# Substitutions in a nanobody designed against a nucleoside triphosphate pyrophosphatase

The target is nucleoside triphosphate pyrophosphatase from Bacteria candidate phyla.

Target sequence: MTPSLILASGSPQRKRILEKLGIRFQAFPSRIDESHDGRTRVHAICKHIAFKKAQAVSESFATHWVLGVDTIVVLPSGTVCGKPESKKVARRMLREYSGRYCDVYSGIALVHHSSAKKMVRYEKTRLFFRSFSDEEIDAYLELDRWQGSSGAMTIEGVEGRWVKRIQGCYWNIVGLPVNSLKKMLTSRQVNQ

Starting nanobody (VHH), numbered sequentially along the chain: QVQLVESGGGLVQAGGSLRLSCAASESTFIIRSMGWFRQAPGPEREFVATIIWSGGSTYYRNSVKGRFTISRDNAKNTVYLQMNNMKPEDTAVYYCAAFVIDEDTGSIIETYWGQGTQVTVSS

Computed backbone of the complex, before any changes:
């Protein structure tokens, strides 16, 4: 049986995945600055931000393991995607995916403040897309499913029409790298 | 694994209607969505319509909106495509597709395809 966790996130998707896994937790969203410069490799960025989220919350829950997660979408060009500021930007992102792919990276951190223990990992998933027309892109953008989503999409909005295949973990795309989490929770560091 | 059995294709005159159906072989599979693609002479299968299994949201290619309707029967694990006011450009092999995941691990993501059914719209 894994220990009870503090989830340093307000994400409904991450909460739902933890519930599905049968993991007991309490959510306590972090309030850290999630900005990053463009000089750092993506896997290092997501690991760093995940760690900062967990570390900040762990100060208030010193005897608990605190879980931090950060998820980043990367275009085939290598560009890190934030949330698009306009429909024009969203369309450009979707055109880049068409017939190609995007990468979803998640950093994941477990921090235990009172023992000064930490574990930080990352996980990458690649989504491969069918080709889709400008008309299909415009139809998608009219549904407003792109606003508020890094990379201009949610997996739920595209999986049944544009996704050709996925290489890696589906739940990582949703927001939680489940395989990495399971390995971390069964480790000696957590179970000492 | 999912096996898909399509039916309902054939020959129809322009302006006519056809109804395709597609049954998934096992009701215990973790199906995320089911839908229809078509292939006329050309490089790739073209998206037509999909229905998200949870909640029943539907999506359509623009050129078929208002003419085609996708629906489902959860008890039979079956999806239907009602095609009305058909046009010659709708002529294609229509493929049923099921997007499936291993929900426990999330590590394997597959689309299963039917064999395809020919739909021909004559003038």

All structures and binding effects described here are computed, and only experiment could confirm them.

1. The substitution G106W, in the nanobody's CDR3 loop, ranks lower than the starting design. Gly106 forms a backbone-to-backbone hydrogen bond with Tyr170 of the target, which requires the two main chains to come close together. Tryptophan brings a large indole ring to this meeting point and allows fewer backbone conformations than glycine. The mutant cannot be placed on the target with confidence, so crowding and backbone strain remain possible explanations only. The starting design stays the running best.

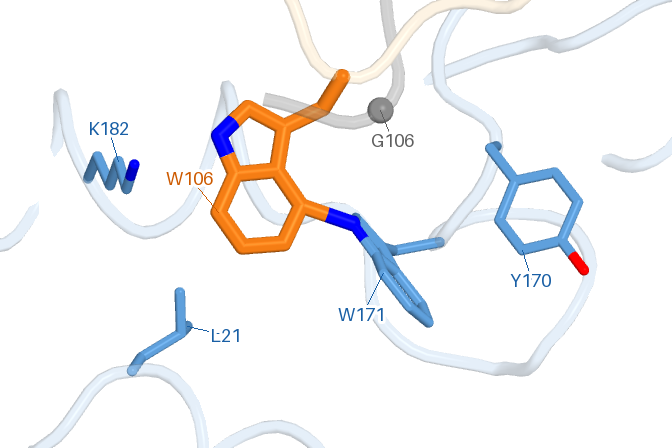
G106W is shown with the old residue in gray, the new side chain in orange, and the target's Leu21, Tyr170, Trp171 and Lys182 in blue. Dashes in these pictures mark polar contacts in a single prediction; the text goes by what most predictions agree on, which may be fewer bonds.

2. Predicted affinity falls with S33A, in CDR1. The binder's Ser33 only grazes Gly160, a loop residue of the target, and alanine differs from it by the loss of a hydroxyl group. So light a contact does little to explain the result, and the mutant has no reliable bound structure to inspect. The hydroxyl may help to organize the nanobody's own surface. Serine is kept.

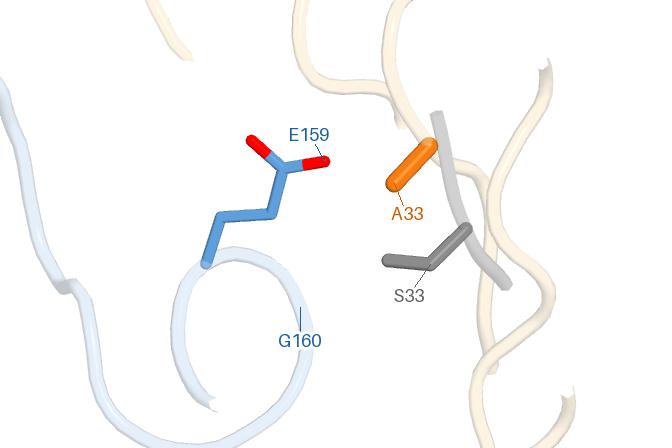
S33A is shown with Glu159 and Gly160 of the target.

3. R32N, also in CDR1, is computed to be unfavorable. In the running best, Arg32 lies against the target's Glu159 and Tyr170, forming a salt bridge with the first and a hydrogen bond with the second. Arginine suits this site because its long side chain ends in a positive group that can donate hydrogen bonds in several directions. Asparagine is neutral and much shorter. Its contacts are uncertain, but it cannot form the salt bridge and probably lacks the reach to engage both partners, so Arg32 stays.

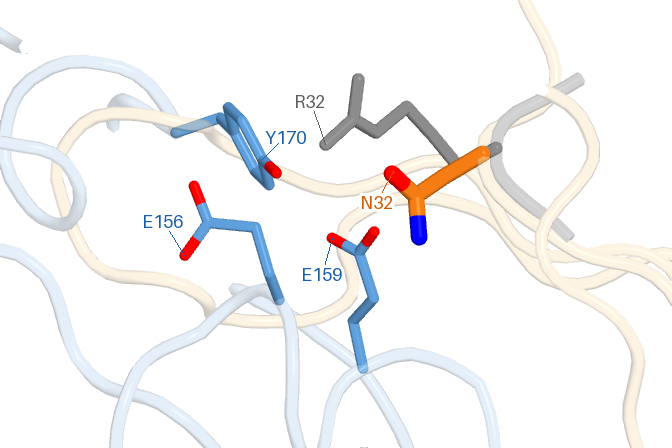
R32N is laid onto the running best's pose, with the target's Glu156, Glu159 and Tyr170.

4. With Y59F, in CDR2, the modelled interaction is essentially unchanged. The binder's Tyr59 rests against Leu143 and Arg161 of the target, and an aromatic ring is a reasonable partner for both a nonpolar side chain and the long flank of an arginine. Phenylalanine retains the ring and drops the hydroxyl. The even result suggests that the hydroxyl adds little, although the mutant's placement is too uncertain to show that the packing survives. The substitution is not carried forward.

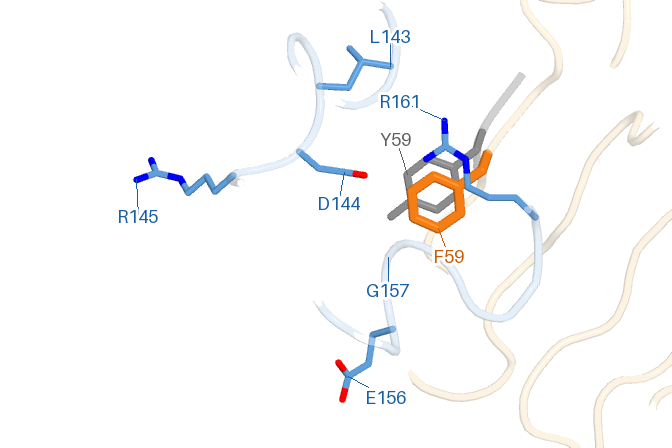
Y59F is shown among target residues including Leu143, Arg145, Gly157 and Arg161.

5. The CDR2 substitution T50K is predicted to diminish binding. In the running best, Thr50 sits against the target's Gly160 and makes a hydrogen bond to its backbone. A glycine leaves its main chain exposed, within reach of a short polar side chain such as threonine. Lysine removes the hydroxyl and puts a long, positively charged chain in the neighborhood of the target's Arg161. Poor fit or charge repulsion could be responsible, but no dependable model of the mutant complex is available to distinguish them. Threonine is retained.

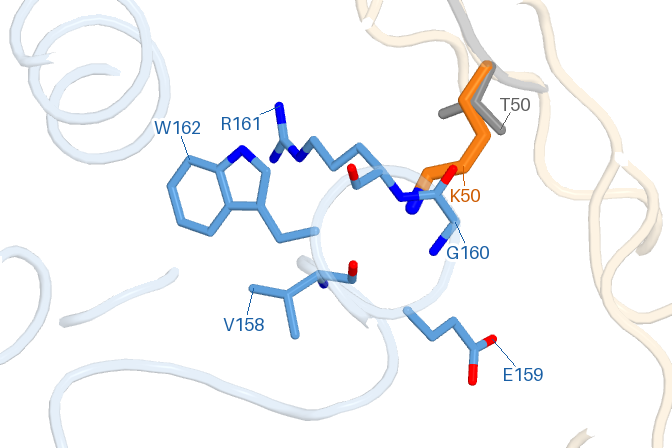
T50K is superimposed on the running best's pose, with the target's segment from Val158 to Trp162.

6. The modelled interaction gets weaker with G106S, in CDR3. Serine is a small addition and could in principle preserve the main-chain hydrogen bond between the binder's Gly106 and the target's Tyr170. Whether it does is unknown, since the mutant's binding geometry is unresolved. Taken with the tryptophan result, this suggests that the position either has very little room or needs a backbone conformation that glycine adopts most easily. The running best is unchanged.

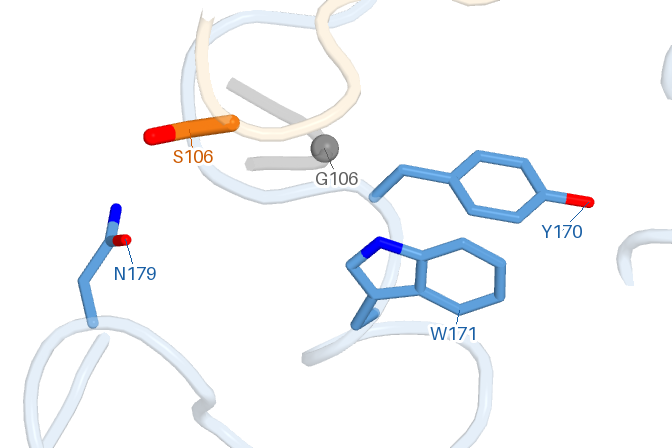
G106S is overlaid on the running best's pose, with Tyr170, Trp171 and Asn179 of the target.

7. G106D ranks lower than the running best. Aspartate introduces a negative charge where CDR3 meets the backbone of the target's Tyr170, and a carboxylate is costly to shield from water unless it finds a partner. No trustworthy contacts can be assigned to the new residue. Because neutral serine and tryptophan are also unfavorable, the loss of glycine is a simpler inference than any effect of charge. Gly106 stays.

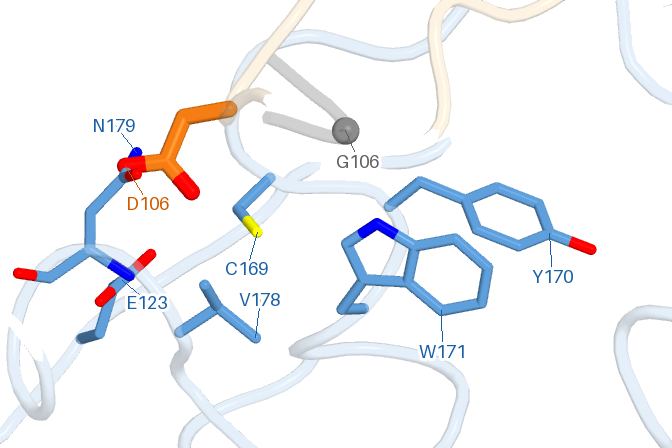
G106D is laid onto the running best's pose, with target residues including Cys169, Tyr170, Trp171 and Asn179.

8. Y59W, in CDR2, is computed to be unfavorable. It replaces the binder's tyrosine ring, which lies against the target's Leu143 and Arg161, with a broader fused ring system whose position on the target is not reliably predicted. Since phenylalanine is tolerated here and tryptophan is less so, aromatic character alone seems insufficient. The site probably suits the size and shape of a six-membered ring, and Tyr59 is kept.

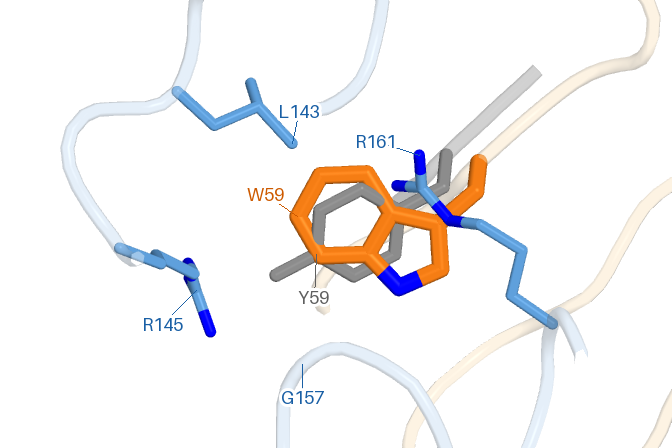
Y59W is shown with the target's Leu143, Arg145, Gly157 and Arg161.

9. With T111D, in CDR3, predicted affinity falls. The binder's Thr111 makes only glancing contact with Val163 and Lys164 of the target. An aspartate might be expected to pair with the lysine, but exposed salt bridges often yield little because both charges are already well hydrated. The substitution also removes threonine's methyl group beside a nonpolar valine. These considerations are tentative, as the mutant does not settle into a convincing pose. The starting design remains the running best.

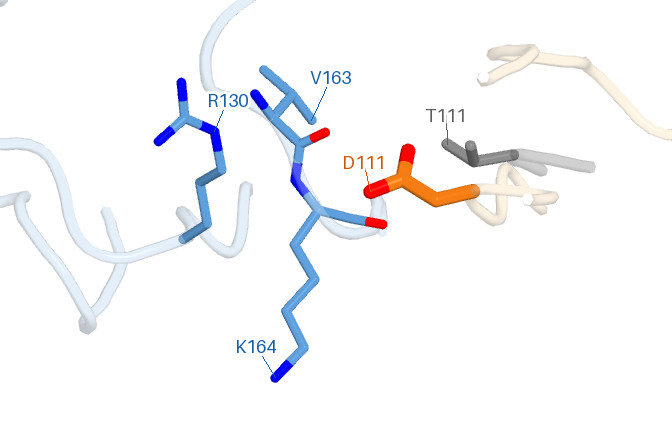
T111D is shown with Arg130, Val163 and Lys164 of the target.

10. The CDR3 substitution I108Y is predicted to boost binding. Neither the original isoleucine nor the new tyrosine makes a persistent contact with the target, so the contacts do not explain the gain. Exchanging a β-branched aliphatic residue for an aromatic one with a polar tip can alter a loop's preferred shape or its packing against the rest of the nanobody, and such an indirect effect is possible here. The I108Y mutant becomes the running best, and Tyr108 is carried forward.

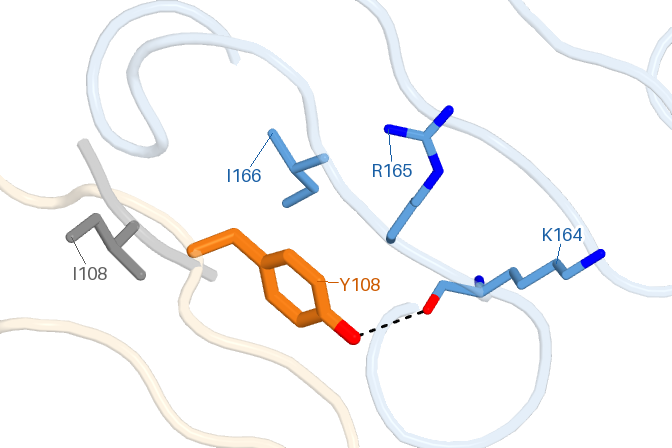
I108Y is shown with the target's Lys164, Arg165 and Ile166.

11. G106W, now made in the design carrying Tyr108, ranks far lower than this running best. Before the substitution, the binder's Gly106 still has its backbone hydrogen bond with the target's Tyr170. Afterward, no bound arrangement is predicted with confidence. Whatever Tyr108 does for CDR3, it apparently does not help the loop accommodate an indole two residues away, and the mutant is set aside.

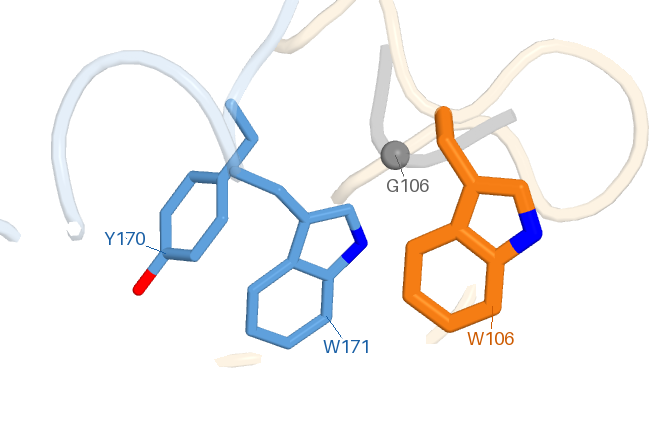
G106W in the Tyr108 design is shown with Tyr170 and Trp171 of the target.

12. The modelled interaction gets weaker with S33L, in CDR1. Where the binder's Ser33 brushes the target's Gly160, leucine brushes both Glu159 and Gly160 without packing firmly on either. Other contacts shift as well. The binder's Thr50 gains a hydrogen bond to the Gly160 backbone, present in the starting design but absent from the running best, and its Ile52 comes to lie against Glu159. In exchange, the binder's Tyr59 loses its packing with the target's Leu143, and Phe99 in CDR3 loses its packing with Glu159. The lost aromatic contacts may outweigh the gains. With alanine also unfavorable, a small polar residue seems to suit position 33, and serine stays.

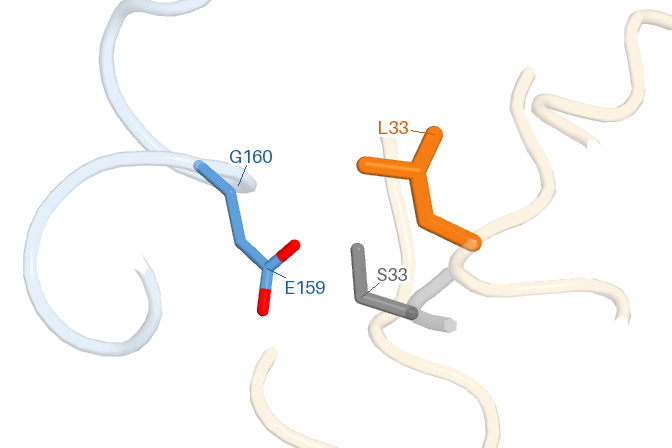
S33L is shown with the target's Glu159 and Gly160.

13. Predicted affinity falls sharply with G106P. In the running best, this CDR3 glycine engages the target's Tyr170 through its main chain, which is the part of a residue that proline alters most. Proline's ring restricts backbone rotation and leaves no amide hydrogen to donate. The mutant's contacts cannot be read with any assurance, but the result fits the inference that the loop depends on glycine's small size or conformational freedom. The running best stands.

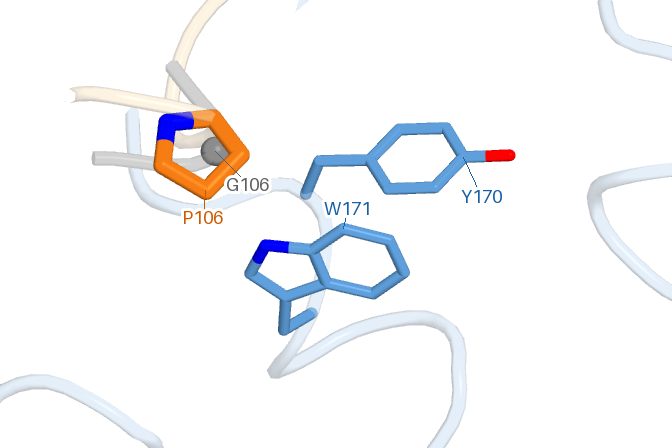
G106P is superimposed on the running best's pose, with the target's Tyr170 and Trp171.

14. G106L is computed to be strongly unfavorable. The target presents Tyr170, Trp171 and Val178 in this region, a surface that might seem inviting to leucine. Yet the mutant yields no credible pose to replace the one in which the binder's Gly106 bonds to the Tyr170 backbone. A hydrophobic side chain helps only if the main chain can present it without losing its own fit, and that condition is probably not met here. Glycine is retained.

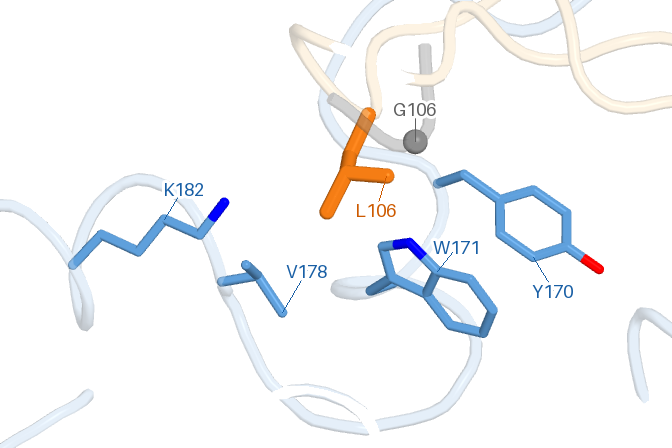
G106L is shown with Tyr170, Trp171, Val178 and Lys182 of the target.

15. G106D, repeated in the presence of Tyr108, is predicted to diminish binding greatly. The target's Lys182 is a conceivable partner for the carboxylate, but the mutant complex is too poorly defined to show either a salt bridge or survival of the backbone hydrogen bond to the target's Tyr170. Aspartate, like tryptophan, is thus unfavorable with either residue at binder position 108. The preference for glycine appears to belong to position 106 itself, and the running best is unchanged.

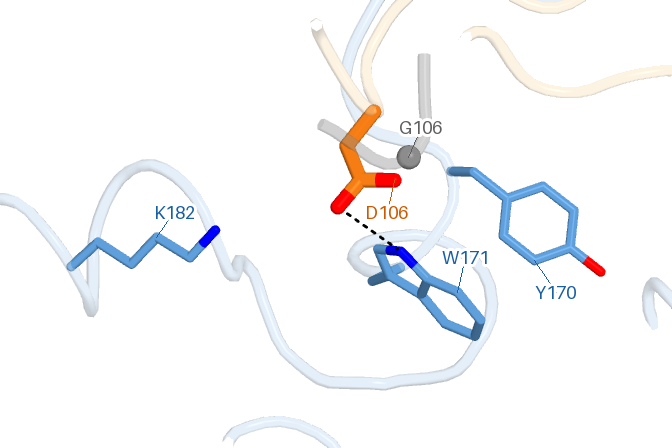
G106D in the Tyr108 design is shown with the target's Tyr170, Trp171 and Lys182.

16. With I109V, in CDR3, predicted affinity rises substantially. The binder's Ile109 has no lasting contact with the target, whereas Val109 nestles against Ile166, on a target strand, and Tyr170, in a target helix. Nearby, the binder's Ser107 gains a hydrogen bond to the target's Asn179. Valine keeps the β-branched, nonpolar character of isoleucine but is one carbon smaller. A plausible reading is that the shorter side chain fits this hydrophobic patch and lets the neighboring stretch of loop settle against the target. The substitution is kept alongside I108Y.

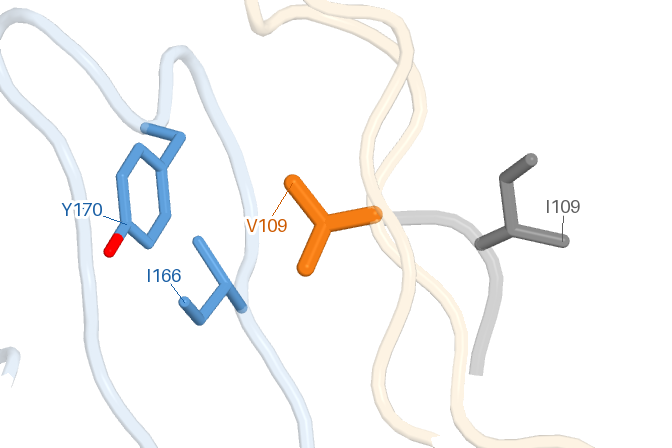
I109V is shown with Ile166 and Tyr170 of the target.

The best design overall carries I108Y and I109V. It ranks far higher than the starting design, and its interface is predicted with moderate confidence.

Final sequence: QVQLVESGGGLVQAGGSLRLSCAASESTFIIRSMGWFRQAPGPEREFVATIIWSGGSTYYRNSVKGRFTISRDNAKNTVYLQMNNMKPEDTAVYYCAAFVIDEDTGSYVETYWGQGTQVTVSS

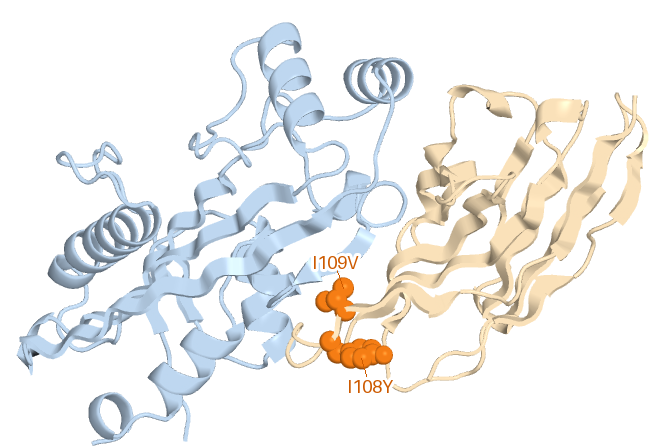
The whole final complex is shown with the target in pale blue, the binder in pale orange, and the side chains introduced by I108Y and I109V as orange spheres.

The predictions favor a binder that surrounds the target's Tyr170 with complementary groups. In the final model, the binder's Phe99, Ile101 and Val109 supply nonpolar packing against it, Gly106 pairs with its backbone, and Arg32 makes a hydrogen bond to it while forming a salt bridge with the target's Glu159. CDR3 extends this patch through Ile101 and Glu103, which lie against the target's Trp171, with Glu103 also reaching the target's Lys20. Hydrogen bonds link the backbones of the binder's Glu103 and Asp104 to the target's Trp171 and Lys182, respectively, and the binder's Ser107 to the target's Asn179.

A second patch centers on the target's Gly160 and Arg161. Here the predictions favor small hydroxyl-bearing residues at binder positions 33 and 50 and a tyrosine or phenylalanine at 59. The nanobody framework adds Phe47 against Arg161, and Phe37 and Trp113 against the target's Arg130. For these and the other positions never substituted, the evidence is modelled contact alone.

Within CDR3, the favored choices are glycine at 106, a compact valine at 109, and tyrosine at 108, whose benefit has no evident basis in contact. The predictions argue against exchanging Arg32 for a short neutral residue, and against alanine or leucine at 33, lysine at 50, tryptophan at 59 and aspartate at 111. Most consistently, they argue against replacing Gly106, where every alternative tried, whether small, bulky, charged or rigid, ranks lower.